# Reading a Minibinder's Interface, One Change at a Time

The target is the Mut7-C RNAse domain-containing protein from Flavobacteriaceae.

Target sequence: MASATLNRRLRKFSESLFSKYKRSNKLPSTIIGVEHHEIQAVDHSGKYPKDLCTKLETELLKIAPLGEKGIDNYVGCCCEVRASNQLILLRLSIPISDLKFTRAIRPRTGQTIKRCQNCKQVFG

Starting minibinder: SEEEEDLAGRLVIPKNERRKVRRAYERALREPGSVSPADFADLKRAHDILLALAAETGEEDDQ

Computed backbone of the complex, before any changes:
């Protein structure tokens, strides 16, 4: 279960995104936080990372090429991938199964968003 | 692709963990066979993230 500190960080991230983009169509649809012990990251849905770590790339390529349609979304573009990539790069030894996620939420409303099938395959 | 500069608000890594990444990357540069090519690529990416974080915060490595 994700820490209270990580959830507060995600809330602040949501507020900063809304302040910056408000009614713009640039406002990301989904955000999430991830942690492993003392290391934390938050991120939003968007383009797949150009600096994708090998561990995640290996799992994602089992679905389809990066940026192409996978099971029900574009491979590598979900907030789970983007956030966990930053965390794993900072501590390469982390097994994917040891990552602890917040709920994925919409920045505008805080509404919880279901994990897509691509990310269910990678993260459970 | 406009402004993605708020790394300090999005990423938490203590100074001692940042130093471990830097030292691991520097060691890999000195001893090219000490890590696999995949691990080296990941270390370089990690180091680039820390450089971007330092640039955003104005923090210097060697104090």
């Amino acid at each position: 279960m994700a820490s209270a500190t990580l959830n507060r960080r995600l809330r602040k991230f949501s507020e900063s995104l809304f302040s910056k983009y408000k009614r713009s169509n640039k406002l990301p649809s989904t955000i999430i936080g991830v942690e492993h012990h003392e290391i934390q990251a938050v991120d939003h849905s968007g383009k797949y990372p150009k600096d994708l770590c090998t561990k995640l790339e290996t799992e994602l390529l089992k679905i389809a090429p990066l940026g192409e349609k996978g099971i029900d979304n574009y491979v590598g573009c979900c907030c789970e991938v983007r956030a966990s990539n930053q965390l794993i790069l900072l501590r390469l030894s982390i097994p994917i199964s040891d990552l602890k996620f917040t709920r994925a939420i919409r920045p505008r409303t805080g509404q919880t968003i279901k994990r897509c099938q691509n990310c269910k395959q990678v993260f459970g | 692709s406009e402004e993605e500069e708020d790394l300090a608000g999005r990423l938490v890594i203590p100074k001692n963990e940042r130093r471990k990444v830097r030292r691991a990357y520097e060691r890999a540069l000195r001893e090219p066979g000490s890590v696999s090519p995949a691990d080296f690529a990941d270390l370089k990416r990690a180091h680039d993230i820390l450089l971007a974080l330092a640039a955003e915060t104005g923090e210097e490595d060697d104090q």

Every structure and every binding outcome below is computed, not measured in a lab.

## 1. I13V and E17R

Should I13V and E17R go into the affinity-maturation round together?

Prediction: Yes; the pair I13V and E17R seems to boost binding, and this candidate becomes the parent sequence. Binder residue 17 sits on the first helix. As glutamate, it pairs with the target's R91 but lies close to the target's E38, a like charge. As arginine, it forms a salt bridge with E38 and rests against I39, though it now sits near R91. Binder residue 13, in the loop before that helix, keeps its contact with the target's L90 as valine. Easing the clash with E38 may help, but the two changes were not separated.

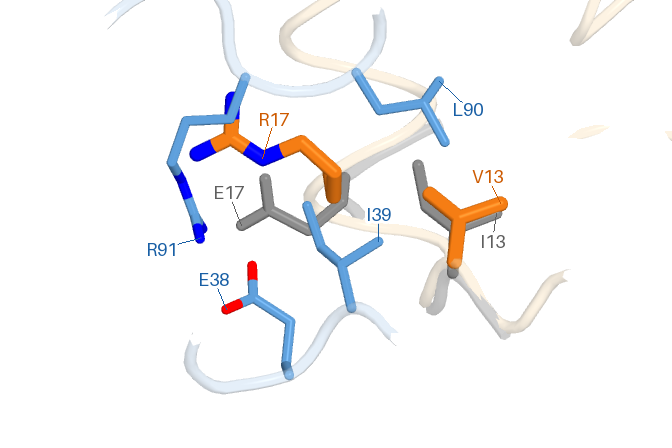
Close-up of E17R and I13V, with the old side chains in gray, the new ones in orange and the target's E38, I39, L90 and R91 in blue. Dashes in these pictures mark polar contacts in a single prediction; the text follows the consensus of the predictions, so the two can differ.

## 2. R10F and V12Q

For my report I need a short answer, if you would be so kind: what is the expected effect of R10F with V12Q on binding?

Prediction: R10F and V12Q are expected to diminish binding severely, so the parent sequence stays. Both positions are in the binder's loop. In the parent, R10 lies against the target's F13 and V42, V12 lies against R9 and Q40, and both loop residues hydrogen-bond backbone to backbone with the target, at V42 and Q40. With the changes, the model finds no dependable placement for the binder, so the new contacts can't be read. One plausible reason is that polar glutamine suits V12's nonpolar role poorly, but the share of each change is unknown.

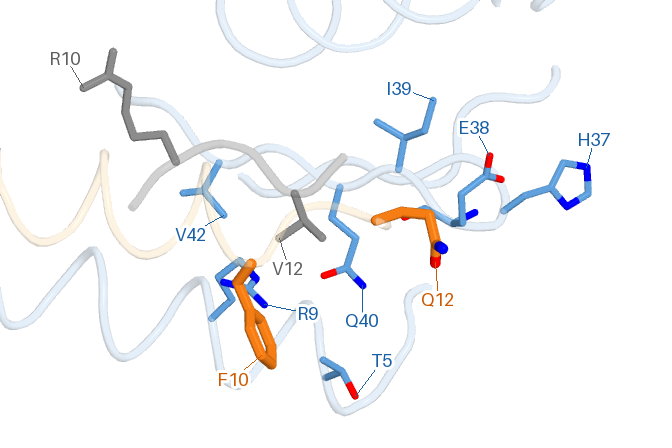
Close-up of R10F and V12Q, laid onto the earlier design's pose, with the target's T5, R9, H37, E38, I39, Q40 and V42.

## 3. R17M and L43W

I was wondering whether you might tell me if R17M plus L43W makes this binder a weaker binder of the target.

Prediction: Yes, R17M plus L43W gives a weaker binder, and the parent sequence is kept. On the first helix, M17 still touches the target's E38, I39 and R91, but an uncharged side chain cannot keep arginine's salt bridge with E38. On the second helix, L43 rests against the target's L92, while W43 finds no lasting contact. The binder's R10 and V12 also lose side-chain contacts with V42 and Q40. Losing the charge pair probably hurts, though the tryptophan may matter as much.

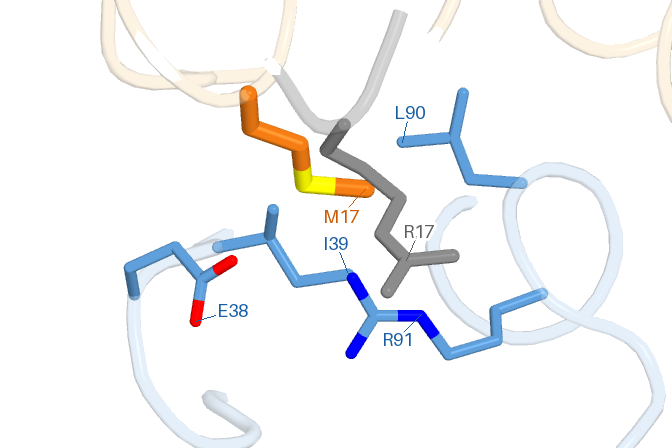
Close-up of R17M, with the target's E38, I39, L90 and R91.

## 4. R10V and D42K

Predict the consequence of R10V and D42K for target engagement.

Prediction: Probably weaker engagement from R10V and D42K; the parent sequence remains. In the loop, V10 keeps its contacts with the target's F13 and V42, including the backbone hydrogen bond. The second helix changes more. D42 hydrogen-bonds to the target's T54 and sits against C53, L89 and L92, whereas K42 only grazes L92. The whole pose shifts too. The likelier culprit is D42K, since lysine reverses the charge and loses those contacts, but this is an inference from a paired change.

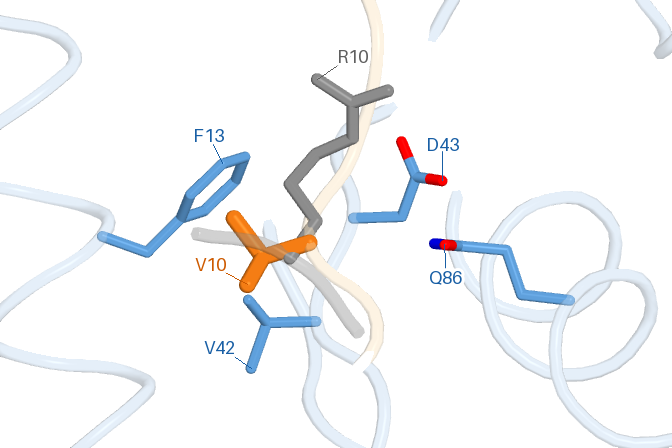
Close-up of R10V, with the target's F13, V42, D43 and Q86.

## 5. L11F, F40L and D42Q

Should L11F, F40L and D42Q go into the affinity-maturation round?

Prediction: No; L11F, F40L and D42Q together seem to undermine binding badly, and the parent sequence stands. The binder's loop residue L11 touches the target's A41 and L90, and D42 on the second helix bonds with T54. F40, also on that helix, has no steady target contact. The modelled complex is now too uncertain to show what replaces them. Glutamine is polar but lacks aspartate's charge, and phenylalanine is bulkier than leucine; either could matter, and the trial can't say which does.

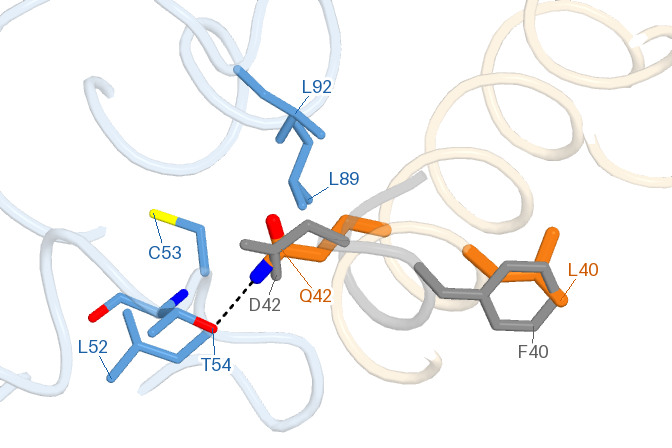
Close-up of D42Q and F40L, with the target's L52, C53, T54, L89 and L92.

## 6. R10M and V13E

For a brief report entry, what is the expected effect of R10M and V13E on binding?

Prediction: R10M and V13E are expected to diminish binding by a wide margin, leaving the parent sequence in place. Both are loop positions. The binder's V13 lies against the target's L90, a greasy neighbor, and R10 covers F13 and V42. The model can't place this candidate reliably. Putting a charged glutamate where a nonpolar side chain meets leucine is a plausible cause, but R10M came with it and may contribute.

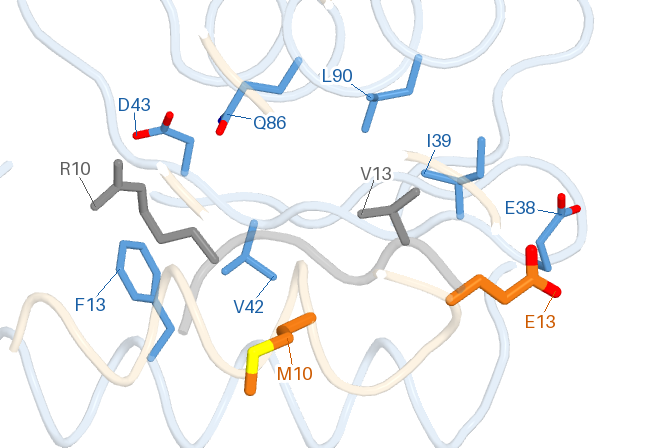
Close-up of R10M and V13E, laid onto the earlier design's pose, with the target's F13, E38, I39, V42, D43, Q86 and L90.

## 7. R10M and R45H

Might you tell me whether R10M with R45H makes this a weaker binder of the target?

Prediction: Yes, R10M with R45H makes a much weaker binder, so the parent sequence is unchanged. R45 is on the binder's second helix, where it lies along the target's D51 and L89. Histidine is smaller and usually carries less positive charge, so it may suit acidic D51 less well. R10M alters the loop at the same time, and without a trustworthy pose the damage can't be assigned to either change.

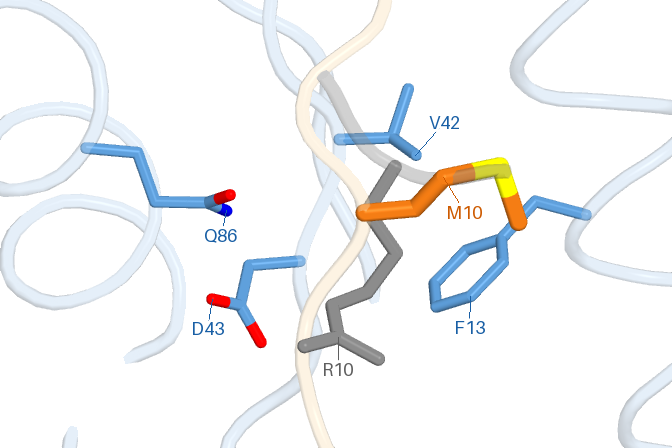
Close-up of R10M, with the target's F13, V42, D43 and Q86.

## 8. L11F and R45G

Predict the consequence of L11F and R45G for target engagement.

Prediction: Probably far weaker engagement with L11F and R45G, and the parent sequence carries on. Glycine has no side chain to replace R45's contacts with the target's D51 and L89. In the loop, L11F enlarges a residue that meets A41 and L90. Again no placement can be trusted. Both changes are reasonable suspects, and this candidate doesn't separate them.

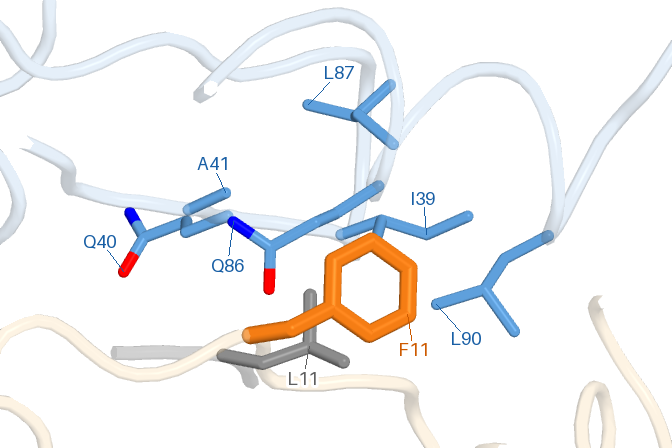
Close-up of L11F, laid onto the earlier design's pose, with the target's I39, Q40, A41, Q86, L87 and L90.

## 9. S1E and E3V

Should S1E and E3V go into the affinity-maturation round?

Prediction: Optional; with S1E and E3V, binding seems unaffected, and the parent sequence is retained. Both sit in the binder's leading loop. S1 gives up a hydrogen bond to the target's K20, and E1 has only a slight contact with K26. E3 gives up a salt bridge with R82, while V3 settles against Y21, K26 and P28. The new nonpolar contacts may offset the lost polar ones, which would suggest a forgiving end of the binder.

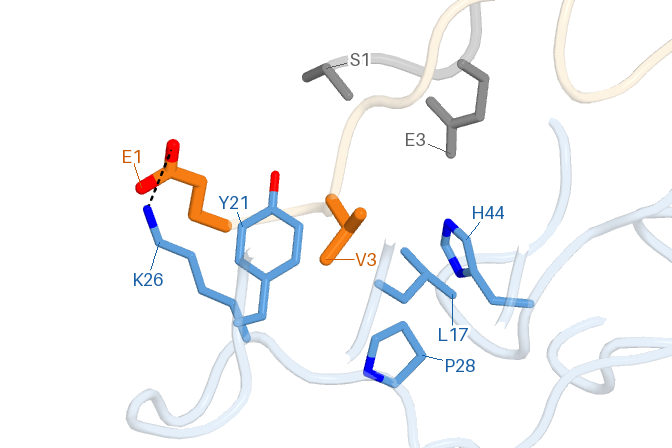
Close-up of E3V and S1E, with the old binder laid onto the new pose and the target's L17, Y21, K26, P28 and H44.

## 10. D39N and D42N

In short, please: what is the expected effect of D39N and D42N on binding?

Prediction: D39N and D42N are expected to diminish binding, so the parent sequence holds. Both lie on the binder's second helix. Residue 39 has the same slight contact with the target's L92 before and after. N42 still sits against C53, L89 and L92, but the hydrogen bonds to T54 are gone. Asparagine is close to aspartate in size yet uncharged, so the acid itself probably matters here. R17's salt bridge with E38 is also lost, which clouds the reading.

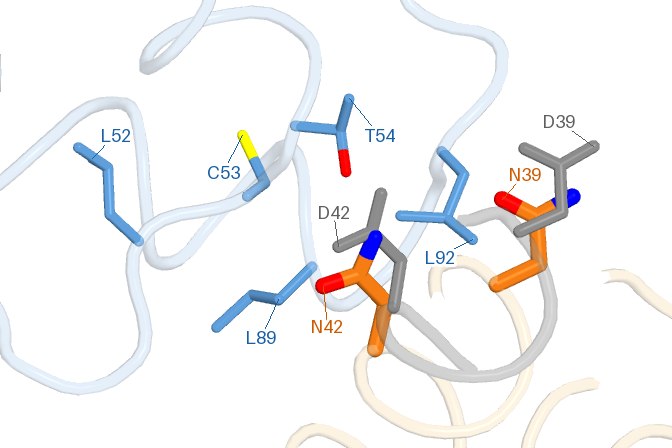
Close-up of D42N and D39N, with the target's L52, C53, T54, L89 and L92.

## 11. L7Q and A38N

Could you tell me if L7Q and A38N make this binder a weaker binder of the target?

Prediction: Yes, L7Q and A38N make a weaker binder, and the parent sequence is kept. The loop residue at 7 has only a light contact with the target's Q86, as leucine or glutamine. On the second helix, A38 sits snugly against T54, but N38 has only a marginal contact there. A larger, polar side chain may fit that spot less well than alanine, though L7Q can't be cleared.

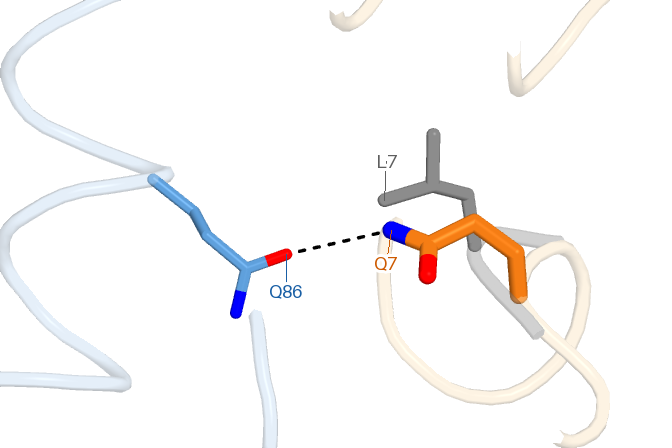
Close-up of L7Q, with the target's Q86.

## 12. A24K, E26R and H47S

Predict the consequence of A24K, E26R and H47S for target engagement.

Prediction: Probably stronger engagement with A24K, E26R and H47S, and this candidate becomes the new parent sequence. Residues 24 and 26 are on the binder's first helix and 47 is on the second. None has a steady target contact, before or after. The one gain is nearby: R17's side chain now hydrogen-bonds to the backbone of the target's L90. The contacts don't explain how these changes bring that about, or which of them matters.

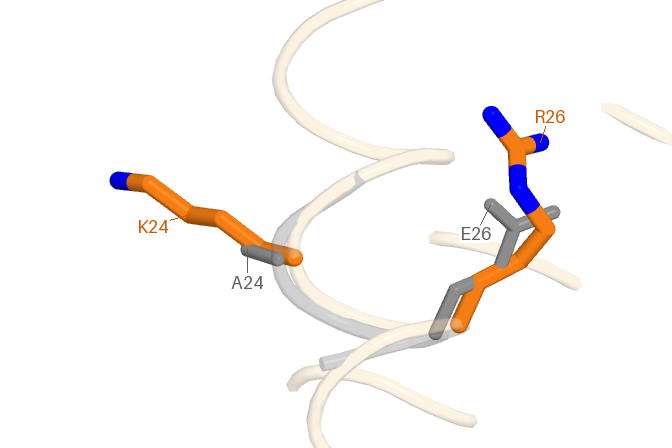
Close-up of A24K and E26R, with no target residue close enough to be drawn.

## 13. E2D and L11F

Should E2D and L11F go into the affinity-maturation round?

Prediction: No; E2D and L11F seem to undermine binding strongly, and the parent sequence stays. Residue 2, in the leading loop, has no steady target contact as either acid. F11 does make contacts, with the target's A41, Q86 and L90, where L11 meets L90 alone. More contact does not rescue it. The bulkier ring may strain the loop, since V12 loses its hold on Q40, but that is only an inference.

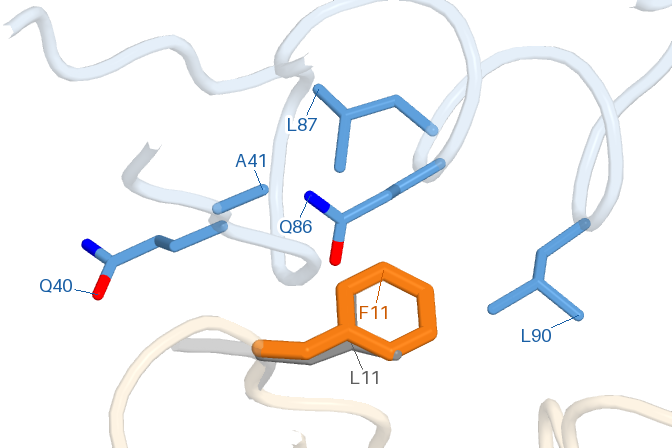
Close-up of L11F, with the target's Q40, A41, Q86, L87 and L90.

## 14. E4Q and L7I

A short answer for the report, if you would: what is the expected effect of E4Q and L7I on binding?

Prediction: E4Q and L7I are expected to have no real effect, so the parent sequence carries on. Both are in the leading loop. E4 rests against the target's K20, a contact Q4 loses along with its charge. L7's faint touch on Q86 disappears as isoleucine. E3 gains a contact with H44, which may compensate, and neither original contact seems essential.

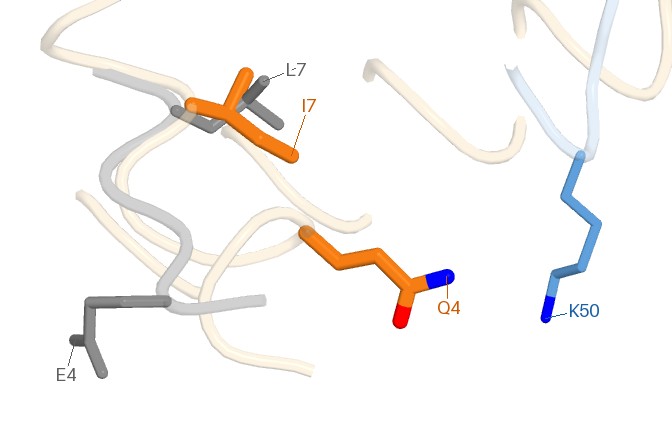
Close-up of E4Q and L7I, with the old binder laid onto the new pose and the target's K50.

## 15. N16S and D48R

Would you tell me if N16S and D48R make this a weaker binder of the target?

Prediction: Not weaker; N16S and D48R give a stronger binder, in fact, and the candidate becomes the parent sequence. Residue 16, on the first helix, touches nothing on the target before or after. On the second helix, D48 has no steady contact, but R48 forms a salt bridge with the target's D51. Neighboring R45 also gains a hydrogen bond to the backbone of L52. Replacing an acid with a base beside an acidic residue is a likely reason, though N16S came along.

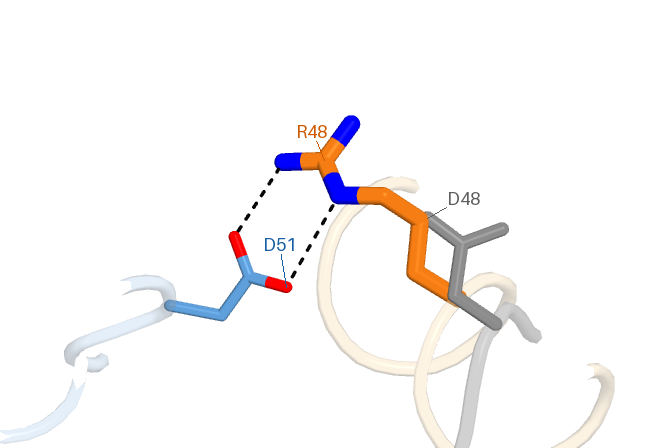
Close-up of D48R, with the target's D51.

## 16. E4D and R10I

Predict the consequence of E4D and R10I for target engagement.

Prediction: Probably no change in engagement from E4D and R10I, and the parent sequence is kept. In the leading loop, D4 gains a salt bridge with the target's K26. I10 loses arginine's salt bridge with D43, but also its closeness to the like-charged R82. It still covers F13 and V42, adds R9, and keeps the backbone hydrogen bond with V42. These gains and losses may roughly cancel.

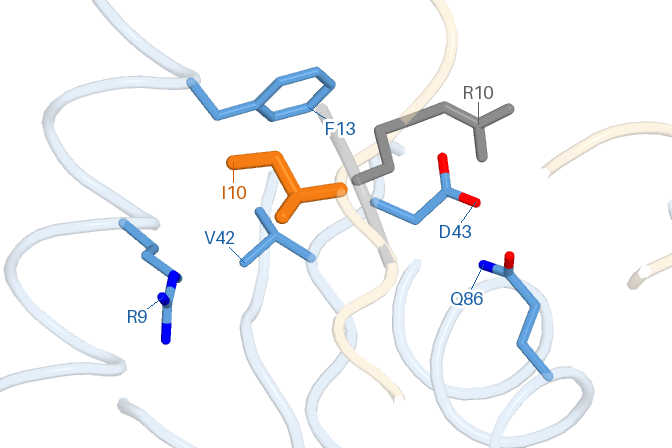
Close-up of R10I, with the target's R9, F13, V42, D43 and Q86.

## The best design

The overall best is the candidate carrying N16S and D48R on top of the earlier accepted changes. It is predicted to bind far better than the starting design.

Final sequence: SEEEEDLAGRLVVPKSRRRKVRRKYRRALREPGSVSPADFADLKRASRILLALAAETGEEDDQ

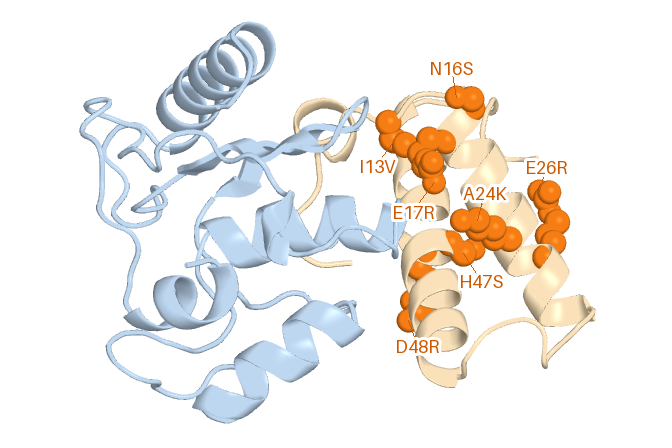
The whole final complex, with the target in pale blue, the binder in pale orange and the side chains that differ from the start as orange spheres.

## What this target wants from a binder

The predicted interface rests on the binder's loop from 10 to 14 and on one face of its second helix, with R17 on the first helix joining them.

In the loop, the predictions favor leucine at 11; phenylalanine fared very badly in every combination tried. They favor a small nonpolar residue at 13, near I39 and L90, and valine at 12, though the failures of glutamate and glutamine there came with other changes. Position 10 accepts isoleucine about as well as arginine, while its methionine and phenylalanine versions failed in company.

Charge should complement the target. Arginine is favored at 17, facing E38, and at 48, facing D51. Arginine at 45 also looks worth keeping, with less certainty. At 42, aspartate is favored for its bonds with T54: lysine, glutamine and asparagine all came with losses, though never alone. Small alanine at 38 and leucine at 43 look like sensible choices, also untested in isolation.

The leading loop appears forgiving at 1, 3 and 4. What the predictions advise against is extra bulk at 11, giving up the acid at 42, and judging a change by its contacts alone.